# A nanobody against a WGR domain-containing protein

The target is a WGR domain-containing protein from Hyphomicrobiales, possibly a single domain of it. Its binding site brings together the end of a helix, neighboring strands and their loops.

Target sequence: MKIIAIRPAYAGAGKPLLAHFDVELHGSLRLYGLALRKTPDGRLRIIAPNANGKHAATFAPELADEITKAARVALSEGHPAYART

Starting nanobody (VHH), 124 residues: QVQLVESGGGLVQPGGSLRLSCAASGFISDIYVMAWFRQAPGKEREGVSWLNLILDETTYVDSVKDRFTISRHNANNTVYLQMNMLKPEDTAIYYCAALSLYNRSRPRGKIDYWGQGTQVTVSS

All structures and binding effects here are computational predictions, with no experimental measurement behind them. Numbering runs sequentially along each chain, without an antibody scheme, and residues belong to the binder unless assigned to the target.

Initially, target Leu75 is surrounded by Tyr32 of CDR1 and Ile54 and Leu55 of CDR2, while Asn52 hydrogen-bonds to its backbone. Glu57 and Arg104 form salt bridges with target Arg72 and Glu77, respectively. Each mutant is built on and compared with the current lead, the best design so far.

## Tyr32Arg/Arg108Gly

Tyr32 rests against target Leu75, and Arg108 in CDR3 grazes target Tyr82. With Tyr32Arg/Arg108Gly, predicted affinity falls. No reliable pose emerges, but a charged arginine may be a poor substitute for a ring beside leucine.

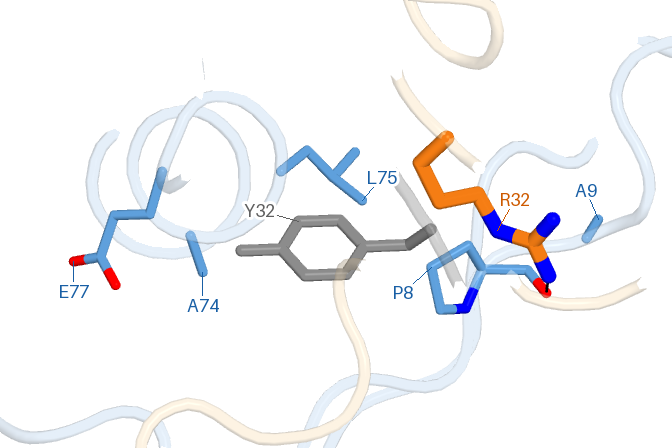
Tyr32Arg, with the old side chain gray, the new one orange, and target residues including Pro8, Leu75 and Glu77 blue. Dashes in these pictures mark polar contacts in a single prediction; the description keeps to bonds found in a majority of the models.

## Tyr32Asn/Leu55Asp/Arg108Leu

Tyr32 and Leu55 both cover target Leu75, Leu55 also makes a backbone hydrogen bond to target Lys38, and Arg108 is peripheral. The mutant is predicted to be affinity-lowering. Its placement is uncertain, though turning two partners of a leucine polar plausibly costs hydrophobic contact.

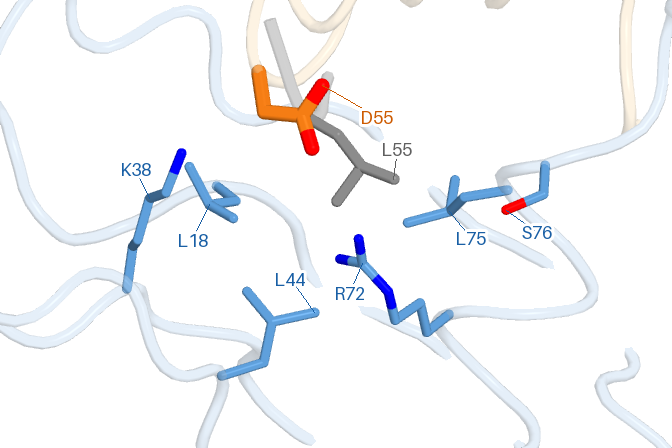
Leu55Asp, overlaid on the earlier pose, with target Lys38, Arg72 and Leu75.

## Tyr32Trp

This mutation enlarges the ring lying against target Leu75. Its computed effect is to reduce binding. The new contacts cannot be assigned, but the result suggests that aromatic character is insufficient and that size or shape matters.

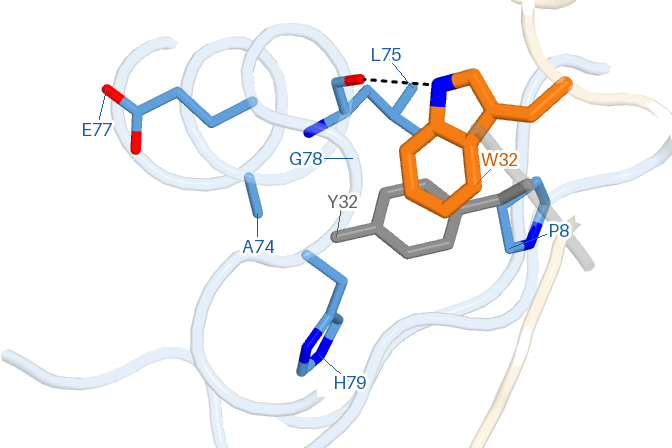
Tyr32Trp with target Leu75, Glu77 and Gly78.

## Tyr102Phe/Gly109Pro

In CDR3, Tyr102 brushes target Ile6 and Arg7, and Gly109 just reaches target Ala83. The pair is predicted to underperform the current lead. Without a dependable pose, the lost hydroxyl and the stiffened backbone both remain possible causes.

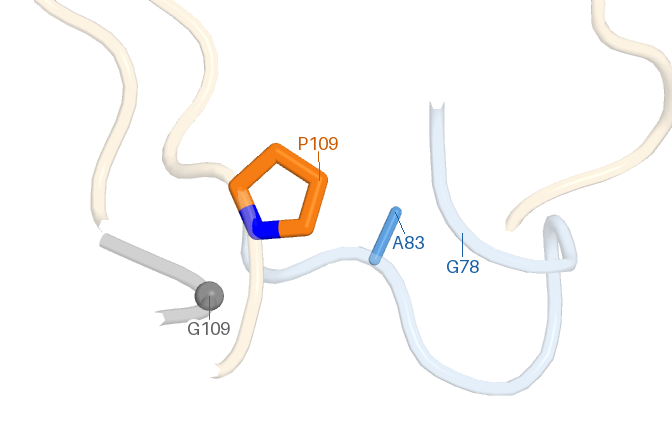
Gly109Pro with target Gly78 and Ala83.

## Asn52Ile/Arg108Tyr

Asn52 hydrogen-bonds to the backbone of target Leu75, while Arg108 skims target Tyr82. Modeling suggests that the mutant loses affinity. Its geometry is unresolved, but an isoleucine side chain cannot form that hydrogen bond, which may contribute.

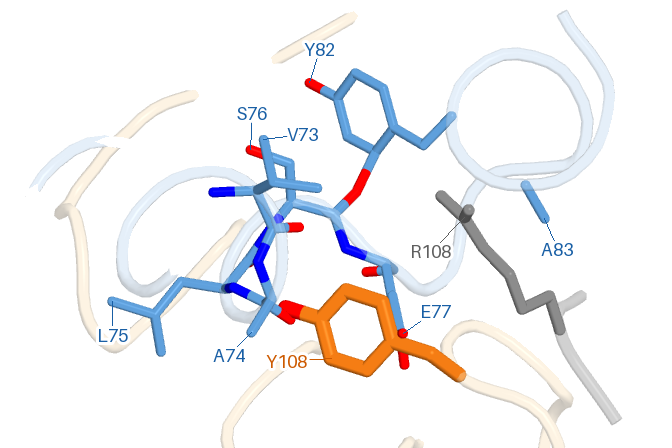
Arg108Tyr, overlaid on the earlier pose, with target Glu77 and Tyr82.

## Asp30Ala/Tyr32Phe/Ile111Pro

Tyr32 contacts target Leu75, whereas Asp30 in CDR1 and Ile111 in CDR3 have no steady partners. With these three mutations, predicted affinity rises, and the mutant becomes the current lead.

Phe32 now spreads across target Leu75, Ser76 and Glu77, while Ala30 and Pro111 lightly touch target Tyr10 and Thr85, respectively. The pose shifts: Trp50 leaves target His79 and Pro80 for target Tyr82, and framework Phe37 meets target Thr85. Losing the hydroxyl may let the ring settle against the helix end, although no single mutation can be credited.

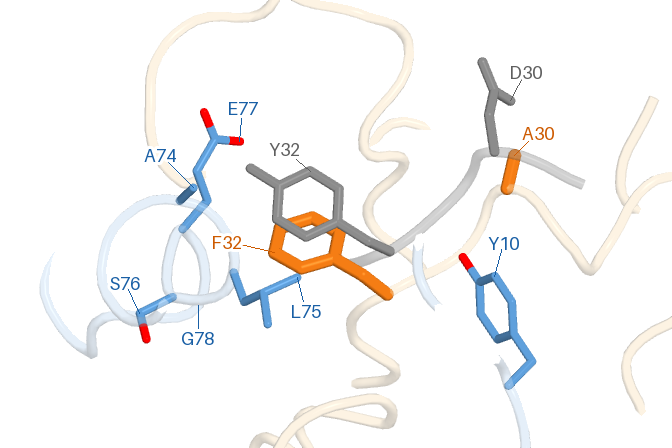
Tyr32Phe and Asp30Ala with target Tyr10, Leu75, Ser76 and Glu77.

## Asp56Asn/Gly109Ala

Asp56 in CDR2 makes glancing contact with target Lys38, as Gly109 does with target Glu77 and Tyr82. The mutant is classed as strongly affinity-lowering in the predictions. No trustworthy pose results, and such faint original contacts do not explain so large a loss.

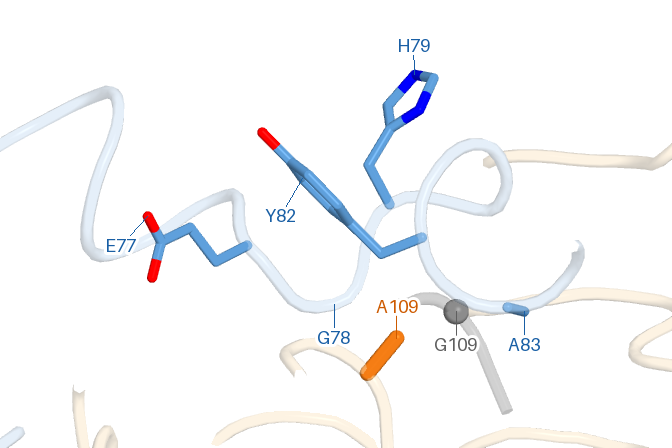
Gly109Ala with target Glu77 and Tyr82.

## Pro111Glu

Pro111 only just reaches target Thr85. The modeled effect of glutamate here is to reduce binding sharply. The bound arrangement is unclear; the loop may miss proline's constraint or tolerate the charge poorly.

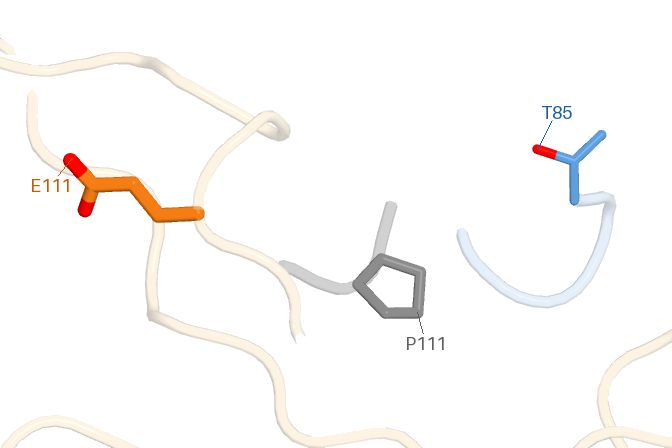
Pro111Glu, overlaid on the earlier pose, with target Thr85.

## Arg106Leu

In the current lead, Arg106 of CDR3 forms a salt bridge with target Glu77. The leucine mutant is expected to underperform that lead. It has no well-defined pose, but losing the charge pair is a likely cause.

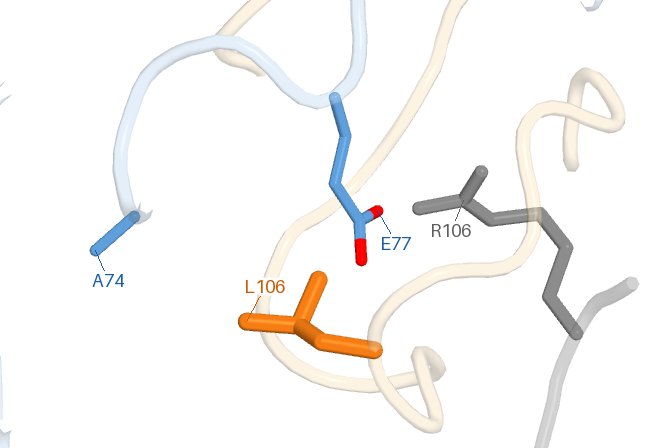
Arg106Leu, overlaid on the earlier pose, with target Ala74 and Glu77.

## Ser29Asp/Ala30Asp/Gly109Pro

Ser29 in CDR1 makes a backbone hydrogen bond to target Tyr10, which Ala30 brushes, and Gly109 skirts target Glu77 and Tyr82. Modeling suggests a large loss of affinity. With no credible pose, adjacent negative charges in CDR1 and a constrained CDR3 are both candidate explanations.

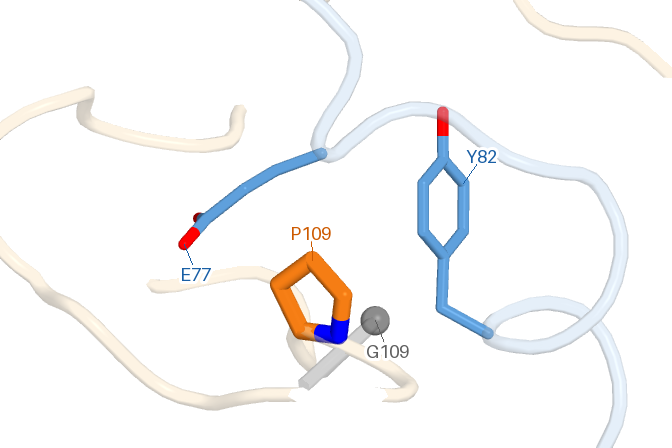
Gly109Pro, overlaid on the earlier pose, with target Glu77 and Tyr82.

## Ser29Pro

Here Ser29, with its backbone bond to target Tyr10, changes alone. With Ser29Pro, computed affinity rises, and this mutant takes over as the current lead.

Pro29 has no steady target contact. Elsewhere, Phe32 gains packing against target Tyr82, and Thr59 both packs against and hydrogen-bonds to target His79. The benefit therefore appears indirect, perhaps because proline holds CDR1 in a useful conformation.

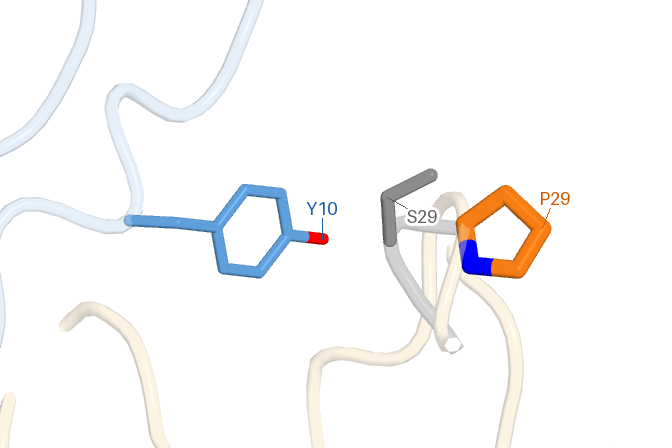
Ser29Pro with target Tyr10.

## Asp56Asn

This mutation neutralizes a side chain at the edge of target Lys38. It is predicted to be affinity-preserving and is not carried forward. Asn56 grazes target Gly12 and Ala13 in a shifted pose, which loses Ile54's packing against target Tyr10 and Gly109's backbone bond to target Tyr82. The result casts suspicion on Gly109Ala in the earlier pair, though the lead has since changed.

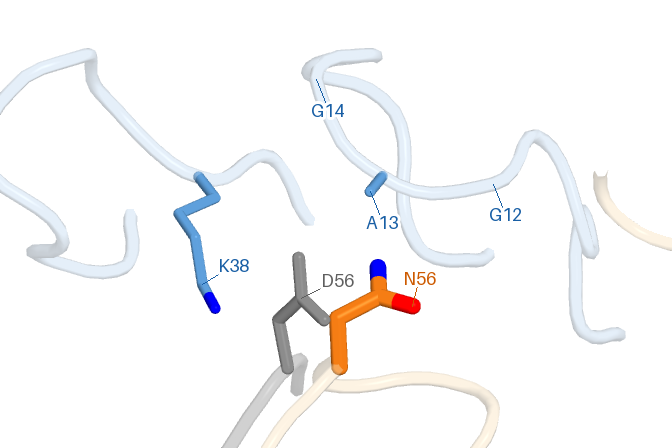
Asp56Asn with target Gly12, Ala13 and Lys38.

## Leu55Trp/Tyr102Ile

Leu55 engages target Leu75 and Lys38, and Tyr102 lies against target Ile6. The predicted effect of replacing both is to reduce binding greatly. No convincing pose is found; tryptophan may crowd the helix, or isoleucine may fail to replace the tyrosine's contact.

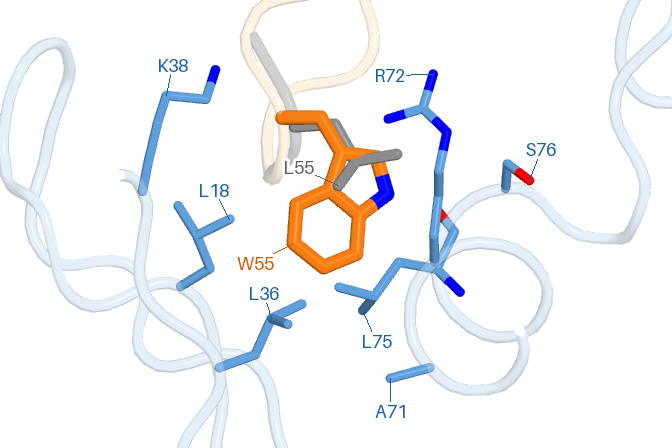
Leu55Trp, overlaid on the earlier pose, with target Leu18, Lys38, Arg72 and Leu75.

## Phe27Arg/Gly109Asp

Phe27 in CDR1 has no steady partner, while Gly109 shares a backbone-to-backbone hydrogen bond with target Tyr82. The mutant is computed to outperform the current lead and replaces it.

Neither new residue holds a target contact. Instead the pose shifts: Phe32, Val33 and Trp50 release target Tyr82, Phe32 and Leu101 gain target Gly78, and Leu55 gains target Ser76. Closer seating on the helix end may explain the gain, but the contacts do not reveal which mutation causes it.

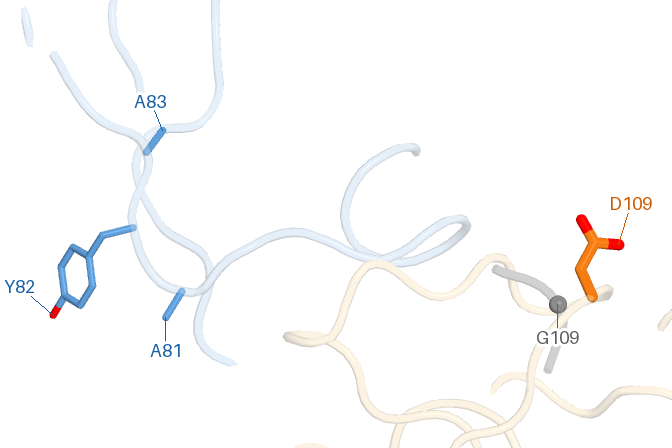
Gly109Asp with target Ala81, Tyr82 and Ala83.

## Val33Trp

Val33 in CDR1 now lacks a steady target contact. Modeling suggests that the binder retains its affinity with tryptophan, and the lead is unchanged. Trp33 hydrogen-bonds to the backbone of target Ser76, a gain perhaps offset by the cost of displacing water or fitting the ring.

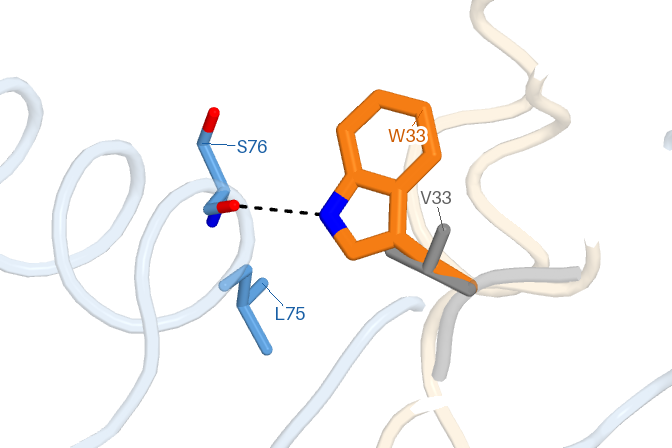
Val33Trp with target Leu75 and Ser76.

## Asp56Glu

This mutation lengthens the acid that brushes target Lys38. With Asp56Glu, predicted affinity stays where it was, and aspartate is kept. Glu56 rests on target Ala13 and hydrogen-bonds to the backbone of target Gly14, loop contacts that apparently add little.

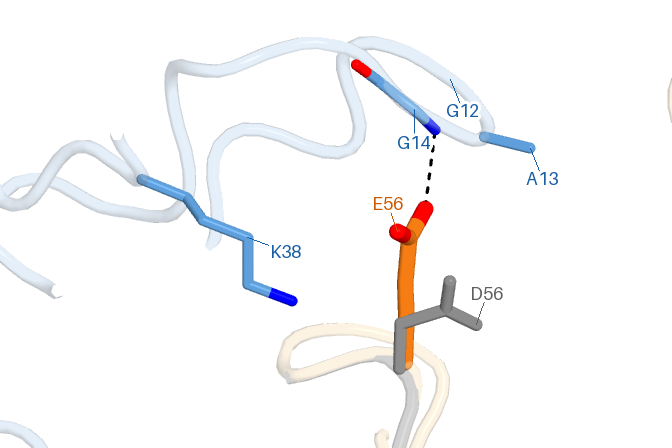
Asp56Glu with target Ala13, Gly14 and Lys38.

## Asp56Glu/Asn103Thr

The same extension near target Lys38 accompanies a change at Asn103, a CDR3 residue without steady contacts. The pair is modeled as affinity-preserving and is not adopted. Glu56 repeats its loop contacts and adds a salt bridge to target Lys38, while Thr103 skims target Pro80. The charge pair may scarcely repay its lost hydration.

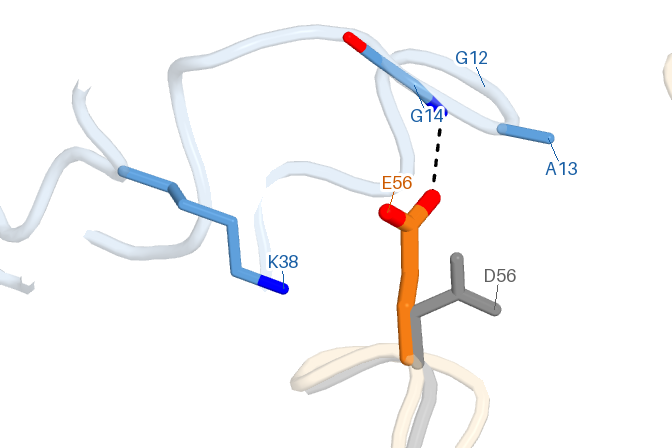
Asp56Glu in the double mutant, with target Ala13, Gly14 and Lys38.

## Phe32Tyr/Tyr102Thr

Phe32 covers target Leu75 through Gly78, while Tyr102 hydrogen-bonds to the backbone of target Ile6 and leans on target Ala81. The mutant is predicted to underperform the current lead.

Tyr32 hydrogen-bonds to the backbone of target Gly78 but packs only against target Leu75, and Thr102 disengages. As the pose shifts, Leu101 loses target Gly78 and its backbone bond to target His79. Either mutation could account for this thinner interface.

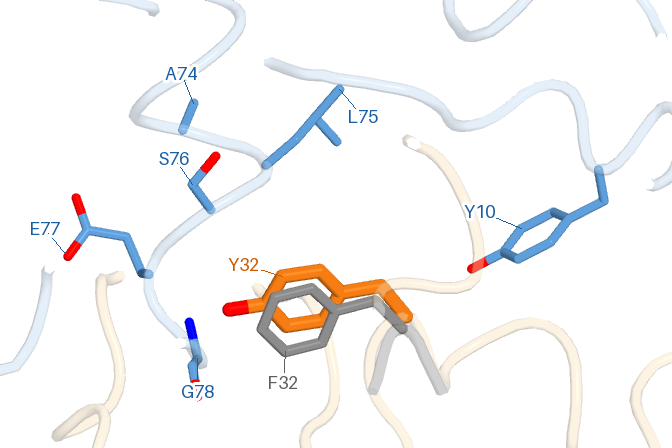
Phe32Tyr with target Leu75, Ser76, Glu77 and Gly78.

## Asp56Trp/Arg106Lys/Pro107Leu

Asp56 grazes target Lys38. In CDR3, Pro107 sits against target Glu77, which Arg106 now touches only lightly. Modeling suggests that the mutant loses affinity, so the lead stands. Trp56 packs against target Gly12 and Ala13, Lys106 keeps the faint contact, and Leu107 has no steady partner. Losing proline's packing and rigidity is a plausible cause, though it is not isolated.

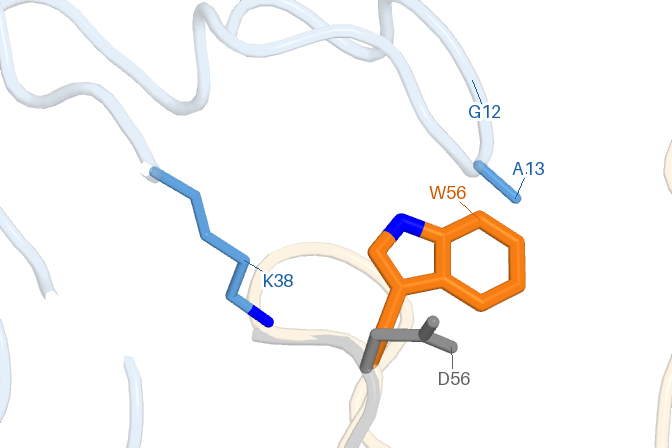
Asp56Trp with target Gly12, Ala13 and Lys38.

## The final design and what the target favors

The best design carries Phe27Arg/Ser29Pro/Asp30Ala/Tyr32Phe/Gly109Asp/Ile111Pro. It is predicted to bind far better than the starting nanobody, with moderate confidence in the modeled interface.

Final sequence: QVQLVESGGGLVQPGGSLRLSCAASGRIPAIFVMAWFRQAPGKEREGVSWLNLILDETTYVDSVKDRFTISRHNANNTVYLQMNMLKPEDTAIYYCAALSLYNRSRPRDKPDYWGQGTQVTVSS

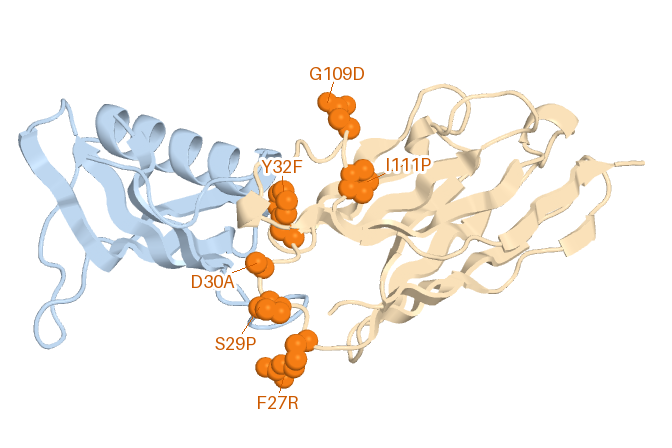
The final complex, with the target pale blue, the binder pale orange and side chains that differ from the start as orange spheres.

The predictions favor a hydrophobic collar around target Leu75, made of Phe32, Ile54 and Leu55, with Asn52 bonding to its backbone. Polar contacts frame this patch: Glu57 pairs with target Arg72, and the backbones of Ala30 and Ile31 bond to target Tyr10. In CDR3, aliphatic Leu101 spans target Pro8 and Gly78, Tyr102 offers a ring and hydroxyl toward target Ala81 and Ile6, and Pro107 meets target Glu77.

Loop shape also appears to count. Proline is favored at position 29 and accompanies a gain at 111, whereas extra contacts from positions 33 and 56 bring no predicted benefit.

The predictions disfavor tryptophan at 32, glutamate at 111 and, where arginine forms a salt bridge, leucine at 106. On the weaker evidence of combined mutations, they also argue against polar side chains at 32, acidic or bulky ones at 55, alanine or proline at 109, and replacing Asn52, Tyr102 or Pro107.